Biochemist: The target is a clan AA aspartic protease from the Bacteroidota/Chlorobiota group: MTGHVNADGEPALPVHTVGPARTLEIEAVVDTGFNGELILPRPQIEALGLPEATVTEVTLADGRVRDVPMYDAEVEFAGSTREIFVTEAPTTPLVGTGLLWGFSLYIEFQVDGAVDVDPLPPSS

The starting design is an 88-residue minibinder: MIVRLDVDGRSFEAEVLEPAEDRGRIELTLRLSDADFAEEFLRSKKKGMAARLEFDGRRYRVAARVSPDEVDGRPALELRVEQMNLIN

The two are predicted to dock like this:
Amino acid sequence: MTGHVNADGEPALPVHTVGPARTLEIEAVVDTGFNGELILPRPQIEALGLPEATVTEVTLADGRVRDVPMYDAEVEFAGSTREIFVTEAPTTPLVGTGLLWGFSLYIEFQVDGAVDVDPLPPSS
Amino acid sequence: MIVRLDVDGRSFEAEVLEPAEDRGRIELTLRLSDADFAEEFLRSKKKGMAARLEFDGRRYRVAARVSPDEVDGRPALELRVEQMNLIN
């Protein structure tokens, strides 16, 4: 699977996201510090019609606890289809290590540089 | 093996079913056998559960995909843990 480094220098990948209302191909920035699967802003969650799956707690830097909604979705990613949780946040789409697990990630850090995701060999 | 879950301040014991590992990440499937809670949860129609988990001497924040289950003719929940984050 192939993506690219965007004009802001961020590695981005296409994530084909399937919801009850429609399917969208979403360009998501790779965030290796995010150990979940996918973060989407609310307009895309609404456009996809994703059902709420649960609400999780996040502790903010100031010690406050905030509830963050998570939604049930299906994605086609790097040649396979998976059920995932989508986390709602007011940000551009992000893809995390939960979706990348079992894949190698190759990035050429320059504008329009290659971003390649390939399956790792089976563990033995 | 029995683990403890905290769901919205309520404490439960759950049985670990087929534990597995995928390239060093622990994959857990749990059975929560509290029939009253299972019925309550299933009535909500939610497919996911957020909880705190004590496992292997450590505490985690987890998000699990929930399926109906049954033990001795009584409602239970199967929890496939999808996300698991260590809590300090």

Where do they meet?

Structural biologist: Binder strands 4 to 6 lie against target A53 to E57, M70 and E83 to F85, with N35 and E37 at the edge. A binder loop carrying D22, R23 and R25 reaches target W101 and its surroundings. Every structure here is computed, and every verdict on binding is a prediction from a modeled interface, not a measurement.

Biochemist: Does R25->Q + R61->Q in the binder give the target a stronger partner?

Structural biologist: No, a far weaker one is predicted, with no reliable pose. R25 hydrogen-bonds to target T97 and rests on W101, while R61 forms a salt bridge with target E57. Glutamine is shorter and uncharged, so either loss could matter.

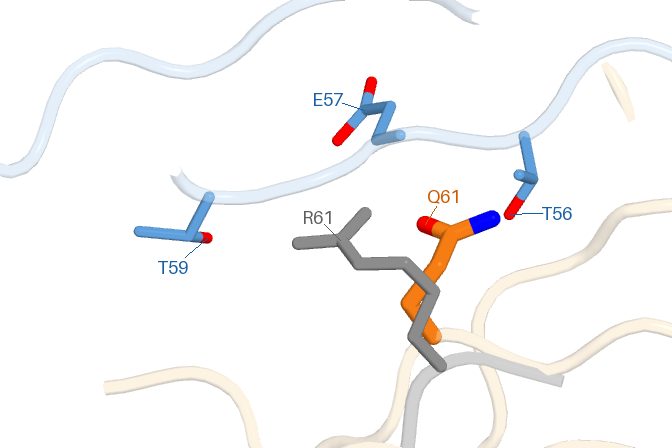
R61->Q near target T56, E57 and T59, with the old side chain gray, the new one orange and target residues blue. Each close-up shows one of several predicted models, with close polar atoms joined by dashes; the description keeps to bonds found in a majority of the models.

Biochemist: Would M49->L + R52->D give me a better binder?

Structural biologist: Yes, a better one by prediction, and both mutations carry forward. L49 only grazes target T54, D52 gives up a salt bridge to target E57, and binder D22 gains packing on target W101. That hardly explains the gain, but the bridge looks dispensable.

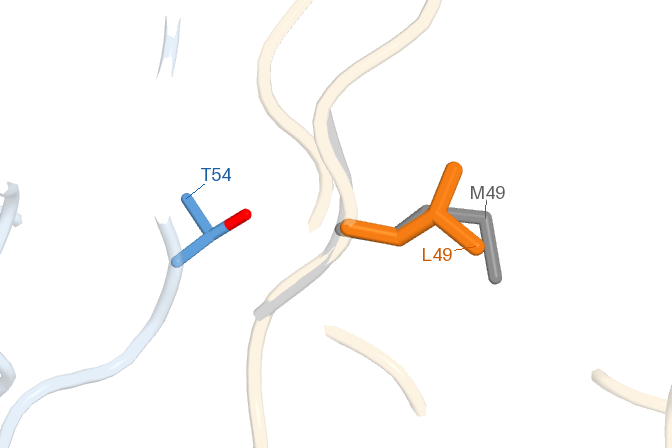
M49->L beside target T54.

Biochemist: Is A20->L + G48->A + E82->K + N85->G a stronger binder?

Structural biologist: Yes, it is predicted to be stronger and becomes the best design so far. E82 puts a negative charge beside target E37, whereas K82 forms a salt bridge there and hydrogen-bonds to the target's E83 backbone. A48 trades glycine's backbone hydrogen bond for packing on target A53 and F85. G85 loses a hydrogen bond to target N35, and L20 makes no lasting contact. Turning repulsion into attraction is a plausible cause, though this step cannot isolate it.

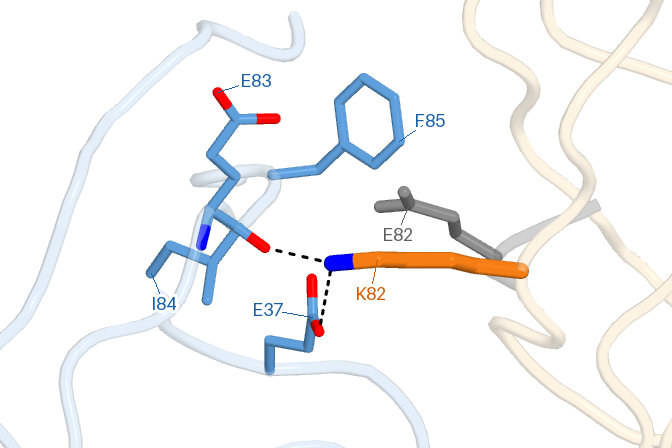
E82->K with target E37, E83, I84 and F85.

Biochemist: If the binder carried R23->Q + K82->Q, would binding get stronger?

Structural biologist: No, it is expected to weaken sharply. Q23 keeps the hydrogen bond to the target's P121 backbone but loses arginine's packing on target G102, L120 and S123. Q82 reduces the salt bridge with target E37 to a neutral hydrogen bond. Hydrogen bonding alone seems a poor substitute for reach and charge.

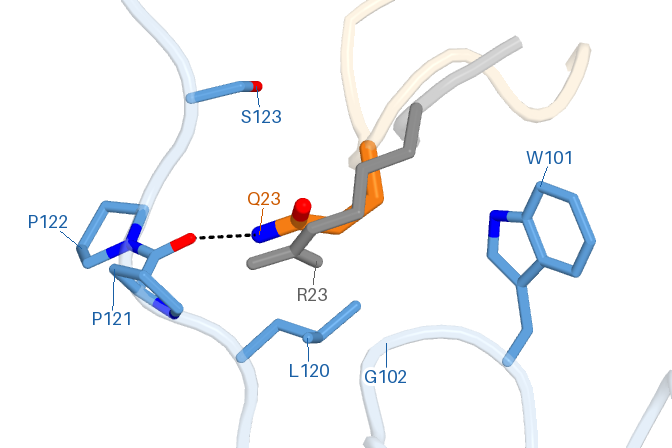
R23->Q near target W101, G102 and L120 to S123.

Biochemist: R23->M + A63->I + A64->I + R65->A: gain, loss or wash?

Structural biologist: A large predicted loss, with no dependable pose. Methionine cannot supply R23's side-chain hydrogen bond, and alanine cannot replace R65's salt bridges to target D72 and E83. Isoleucine adds bulk where A63 meets target M70 and F85 and where A64 skims that same ring.

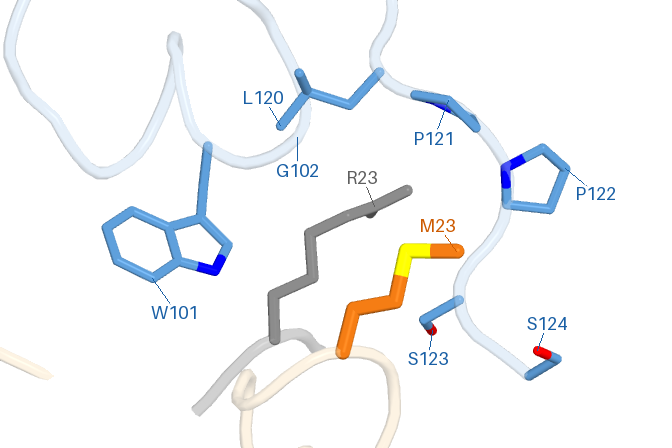
R23->M laid onto the earlier design's pose, near target W101, G102 and L120 to S124.

Biochemist: Is R25->Y + L49->Q predicted to improve on the best design so far?

Structural biologist: No, it falls far behind. Y25 still bonds to the target's N35 backbone and covers W101, even adding G98, while Q49 brushes target T54 as leucine does. However, binder D22 loses its backbone hydrogen bond to target W101, and R23 comes off target L120. The ring may unsettle the binder loop.

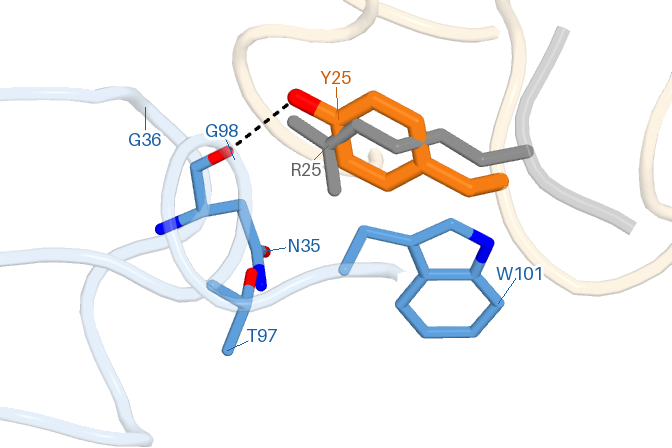
R25->Y among target N35, G36, T97, G98 and W101.

Biochemist: Does A48->I + L49->S + A50->N + K82->N make a stronger partner?

Structural biologist: No, a much weaker one is predicted, and its placement is uncertain. A48 fits against target A53 and F85, and A50 against target T56, so larger side chains may crowd that surface. N82 also removes the charge facing target E37.

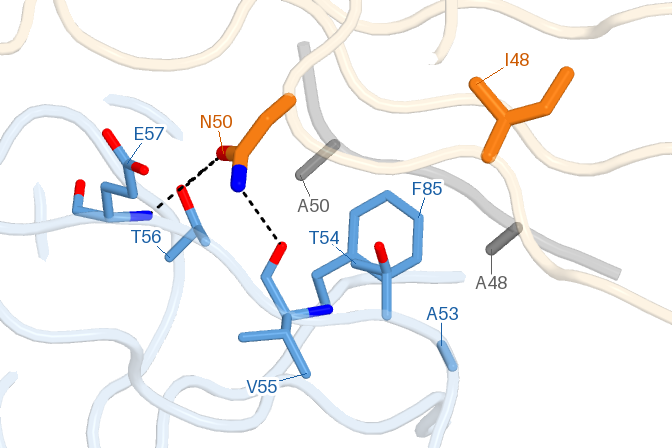
A50->N and A48->I along target A53 to E57 and F85.

Biochemist: Would M84->E + L86->Y be a better binder?

Structural biologist: No, a worse one in the model. M84 lies against target E37 and M70, but E84 keeps only M70, perhaps because two carboxylates repel. Y86 loses leucine's faint contact with target N35.

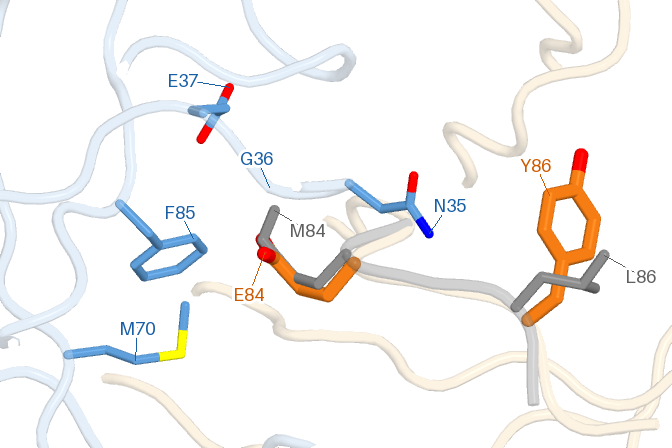
M84->E and L86->Y with target N35, G36, E37, M70 and F85.

Biochemist: Is the A63->R + L86->T variant stronger?

Structural biologist: No, it is predicted to be far weaker, with no trustworthy pose. L86 is peripheral, so I suspect position 63, where a long, charged side chain replaces a methyl group facing hydrophobic target M70 and F85.

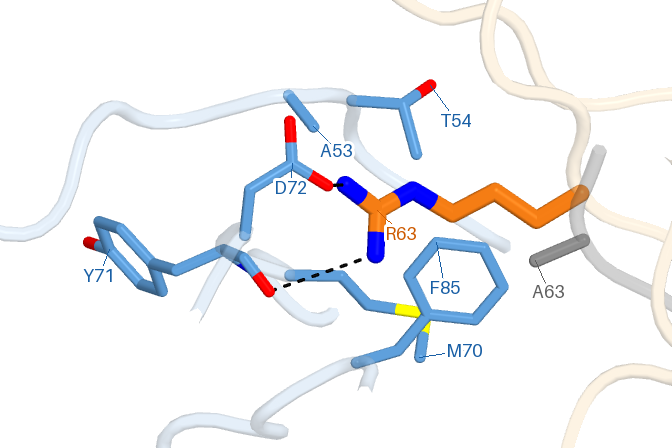
A63->R near target A53, T54, M70, Y71, D72 and F85.

Biochemist: With R61->M + L86->R, would binding get stronger?

Structural biologist: No, predicted binding stays about the same, so neither is kept. M61 exchanges a hydrogen bond to the target's E57 backbone for glancing contacts with T56 to V58, and R86 finds no steady partner. Both positions appear to have some latitude.

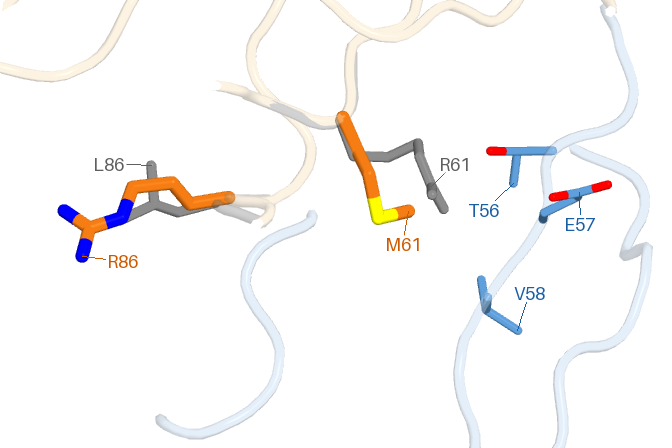
R61->M and L86->R, with target T56, E57 and V58.

Biochemist: I26->V + A51->G: gain, loss or wash?

Structural biologist: A predicted gain, and both carry forward. Neither position holds a contact with the target before or after, and binder R65 even loses its salt bridge to target E83. The contacts leave this one unexplained.

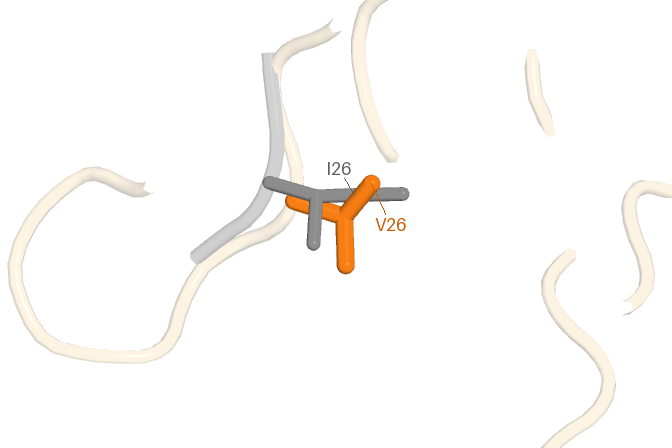
I26->V, with no target residue close enough to draw.

Biochemist: Is R25->Y + R61->V + R65->M a predicted improvement?

Structural biologist: No, a large setback, without a credible pose. Three arginines go at once, and between them they hydrogen-bond to target N35, T97, E57 and I84 and form a salt bridge with D72. The blame cannot be divided.

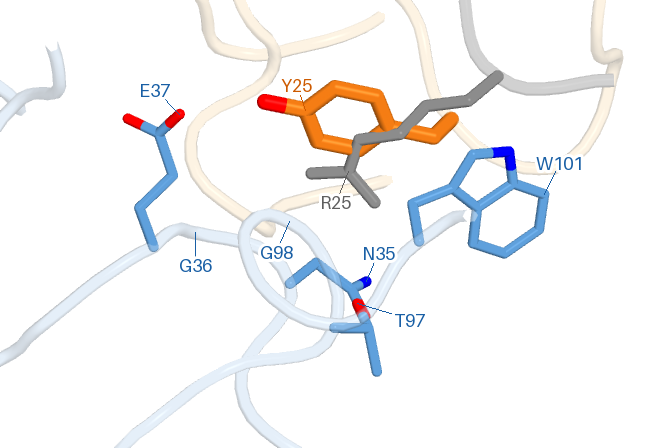
R25->Y near target N35, G36, E37, T97, G98 and W101.

Biochemist: Does D22->E + R23->G + K82->L give the target a stronger partner?

Structural biologist: No, a far weaker one by prediction. E22 and G23 both lose their hold on the target's W101 region. L82 still touches target F85 but cannot bond to E37 or the E83 backbone. Binder R65 and R80 gain salt bridges to target E83, apparently too little to compensate.

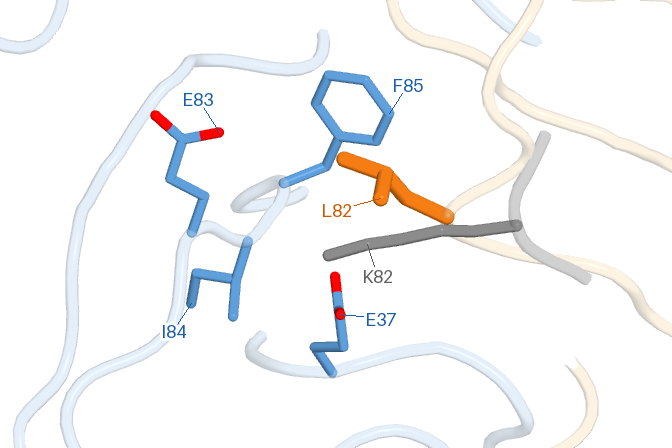
K82->L with target E37, E83, I84 and F85.

Biochemist: Would R23->Y + A48->L + L49->F + A63->E give me a better binder?

Structural biologist: No, a much worse one is expected, and no pose is convincing. Y23 replaces the flexible arginine reaching target P121, L48 and F49 add bulk near target A53 and T54, and E63 points a charge at target M70 and F85. Any of these could contribute.

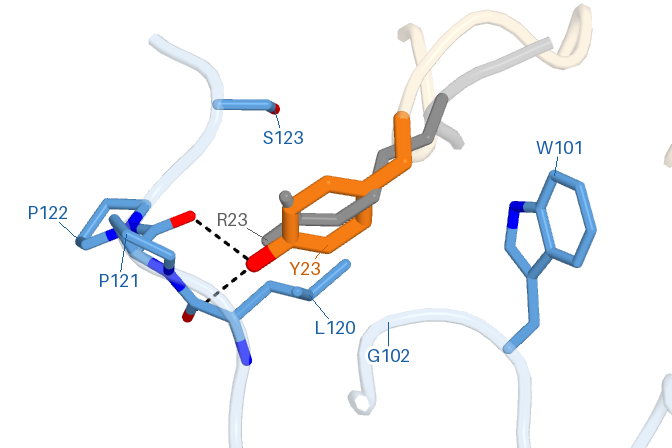
R23->Y near target W101, G102 and L120 to S123.

Biochemist: Is P19->D + T29->V + R65->Y a stronger binder?

Structural biologist: Yes, stronger in the prediction, and it becomes the best design so far. Y65 gives up arginine's salt bridge to target D72 and its hydrogen bond to the I84 backbone, and lies against target E83 and F85. A broad ring may suit that surface better. Positions 19 and 29 make no steady target contact but could help indirectly.

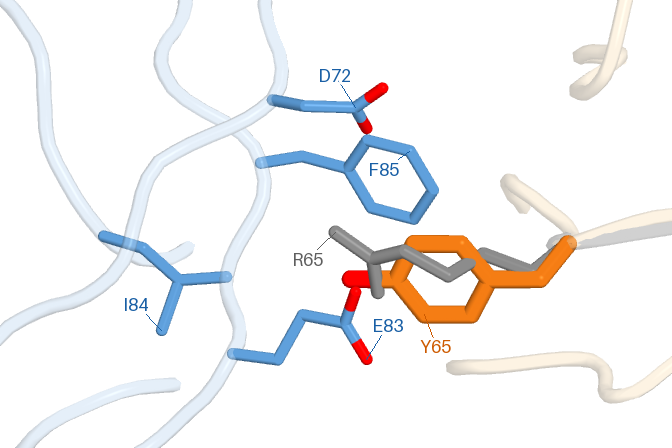
R65->Y with target D72, E83, I84 and F85.

Biochemist: If it carried R61->Y + A63->V + M84->L, would binding strengthen?

Structural biologist: No, it is modeled to weaken greatly. Y61 loses the hydrogen bond to target E57, V63 keeps target F85 but loses M70, and L84 keeps target M70 but loses E37 and a backbone hydrogen bond to G36. Branched side chains may fit poorly here.

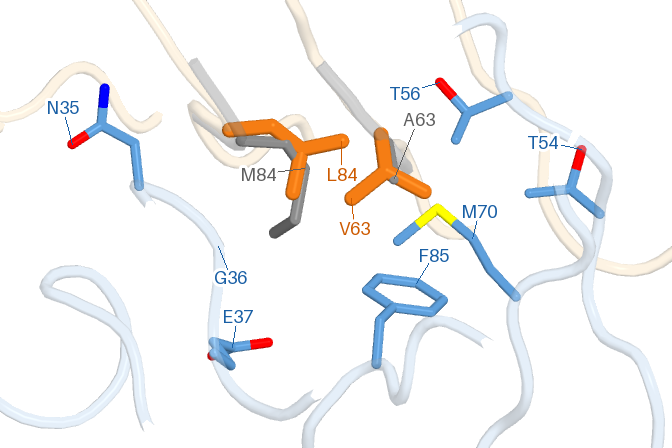
M84->L and A63->V near target N35 to E37, T54, T56, M70 and F85.

Biochemist: D22->E + L49->R: gain, loss or wash?

Structural biologist: A heavy predicted loss, with the pose unresolved. D22 packs against target W101 and holds it through a backbone hydrogen bond, which a longer side chain might disturb. L49 hardly meets target T54, but arginine there could affect the binder's own strand.

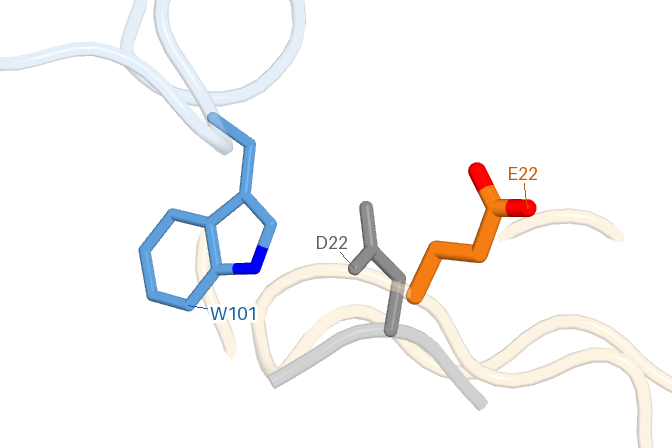
D22->E laid onto the earlier design's pose, beside target W101.

Biochemist: Is R25->Y + A50->G a predicted improvement?

Structural biologist: No, it is much worse. Y25 covers target G98 and W101 but loses the hydrogen bond to the N35 backbone. G50 keeps its backbone bond to target T54, yet has no methyl group to rest on T56. Binder M84 also slips off target G36 and E37.

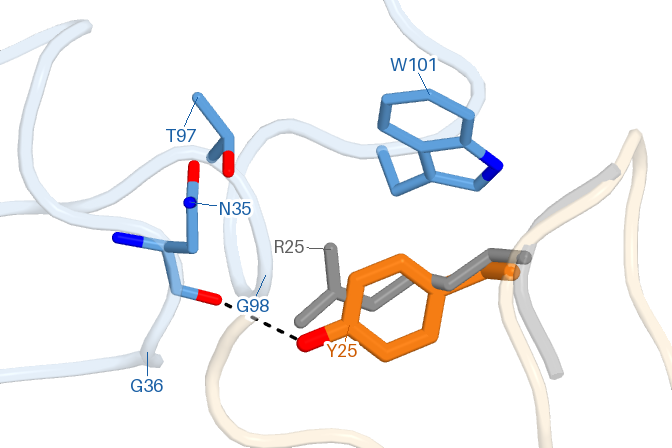
R25->Y with target N35, G36, T97, G98 and W101.

Biochemist: Does D22->S + L49->N + A63->L + Y65->K make a stronger partner?

Structural biologist: No, a far weaker one is predicted, with no firm placement. K65 removes the ring from target E83 and F85, L63 may crowd target M70, and S22 alters the residue against target W101. N49 sits at the fringe, near target T54.

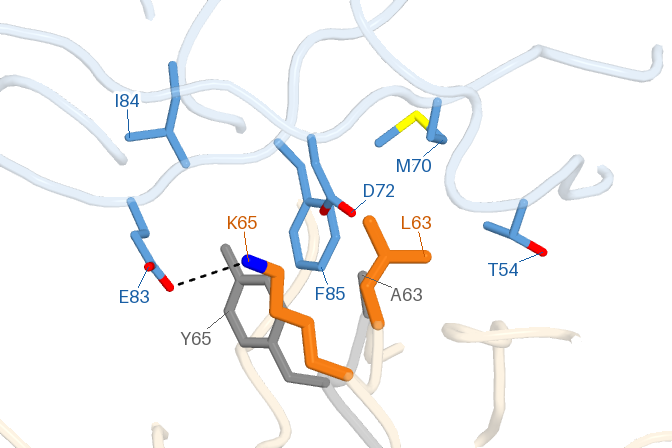
Y65->K and A63->L near target T54, M70, D72 and E83 to F85.

Biochemist: Which design is best overall?

Structural biologist: The one from the P19->D + T29->V + R65->Y step, which also carries M49->L + R52->D, A20->L + G48->A + E82->K + N85->G, and I26->V + A51->G. It is predicted to bind far better than the start, with a confidently modeled interface.

Its sequence is: MIVRLDVDGRSFEAEVLEDLEDRGRVELVLRLSDADFAEEFLRSKKKALAGDLEFDGRRYRVAAYVSPDEVDGRPALELRVKQMGLIN

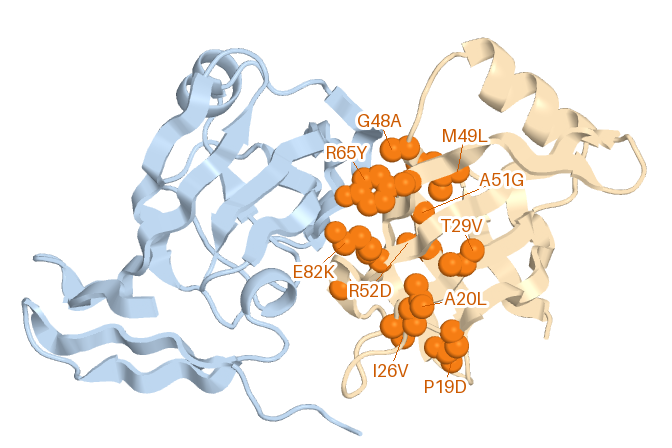
The final complex, with the target pale blue, the binder pale orange and side chains that differ from the start as orange spheres.

Biochemist: What does this target want from a binder?

Structural biologist: Mutations always come in groups, so single positions are inferences. The predictions favor surrounding target F85 with small alanines at binder 48 and 63 and a tyrosine at 65, with another alanine at 50 against target T56. Beside target E37, they favor a positive lysine at 82 and a flexible methionine at 84. Around target W101, they favor keeping the binder loop's D22, R23 and R25. Binder 61 and 86 look more forgiving. Avoid bulk at 63, anything larger than alanine at 48, acidic residues facing target E37, and substitutions at those three loop positions.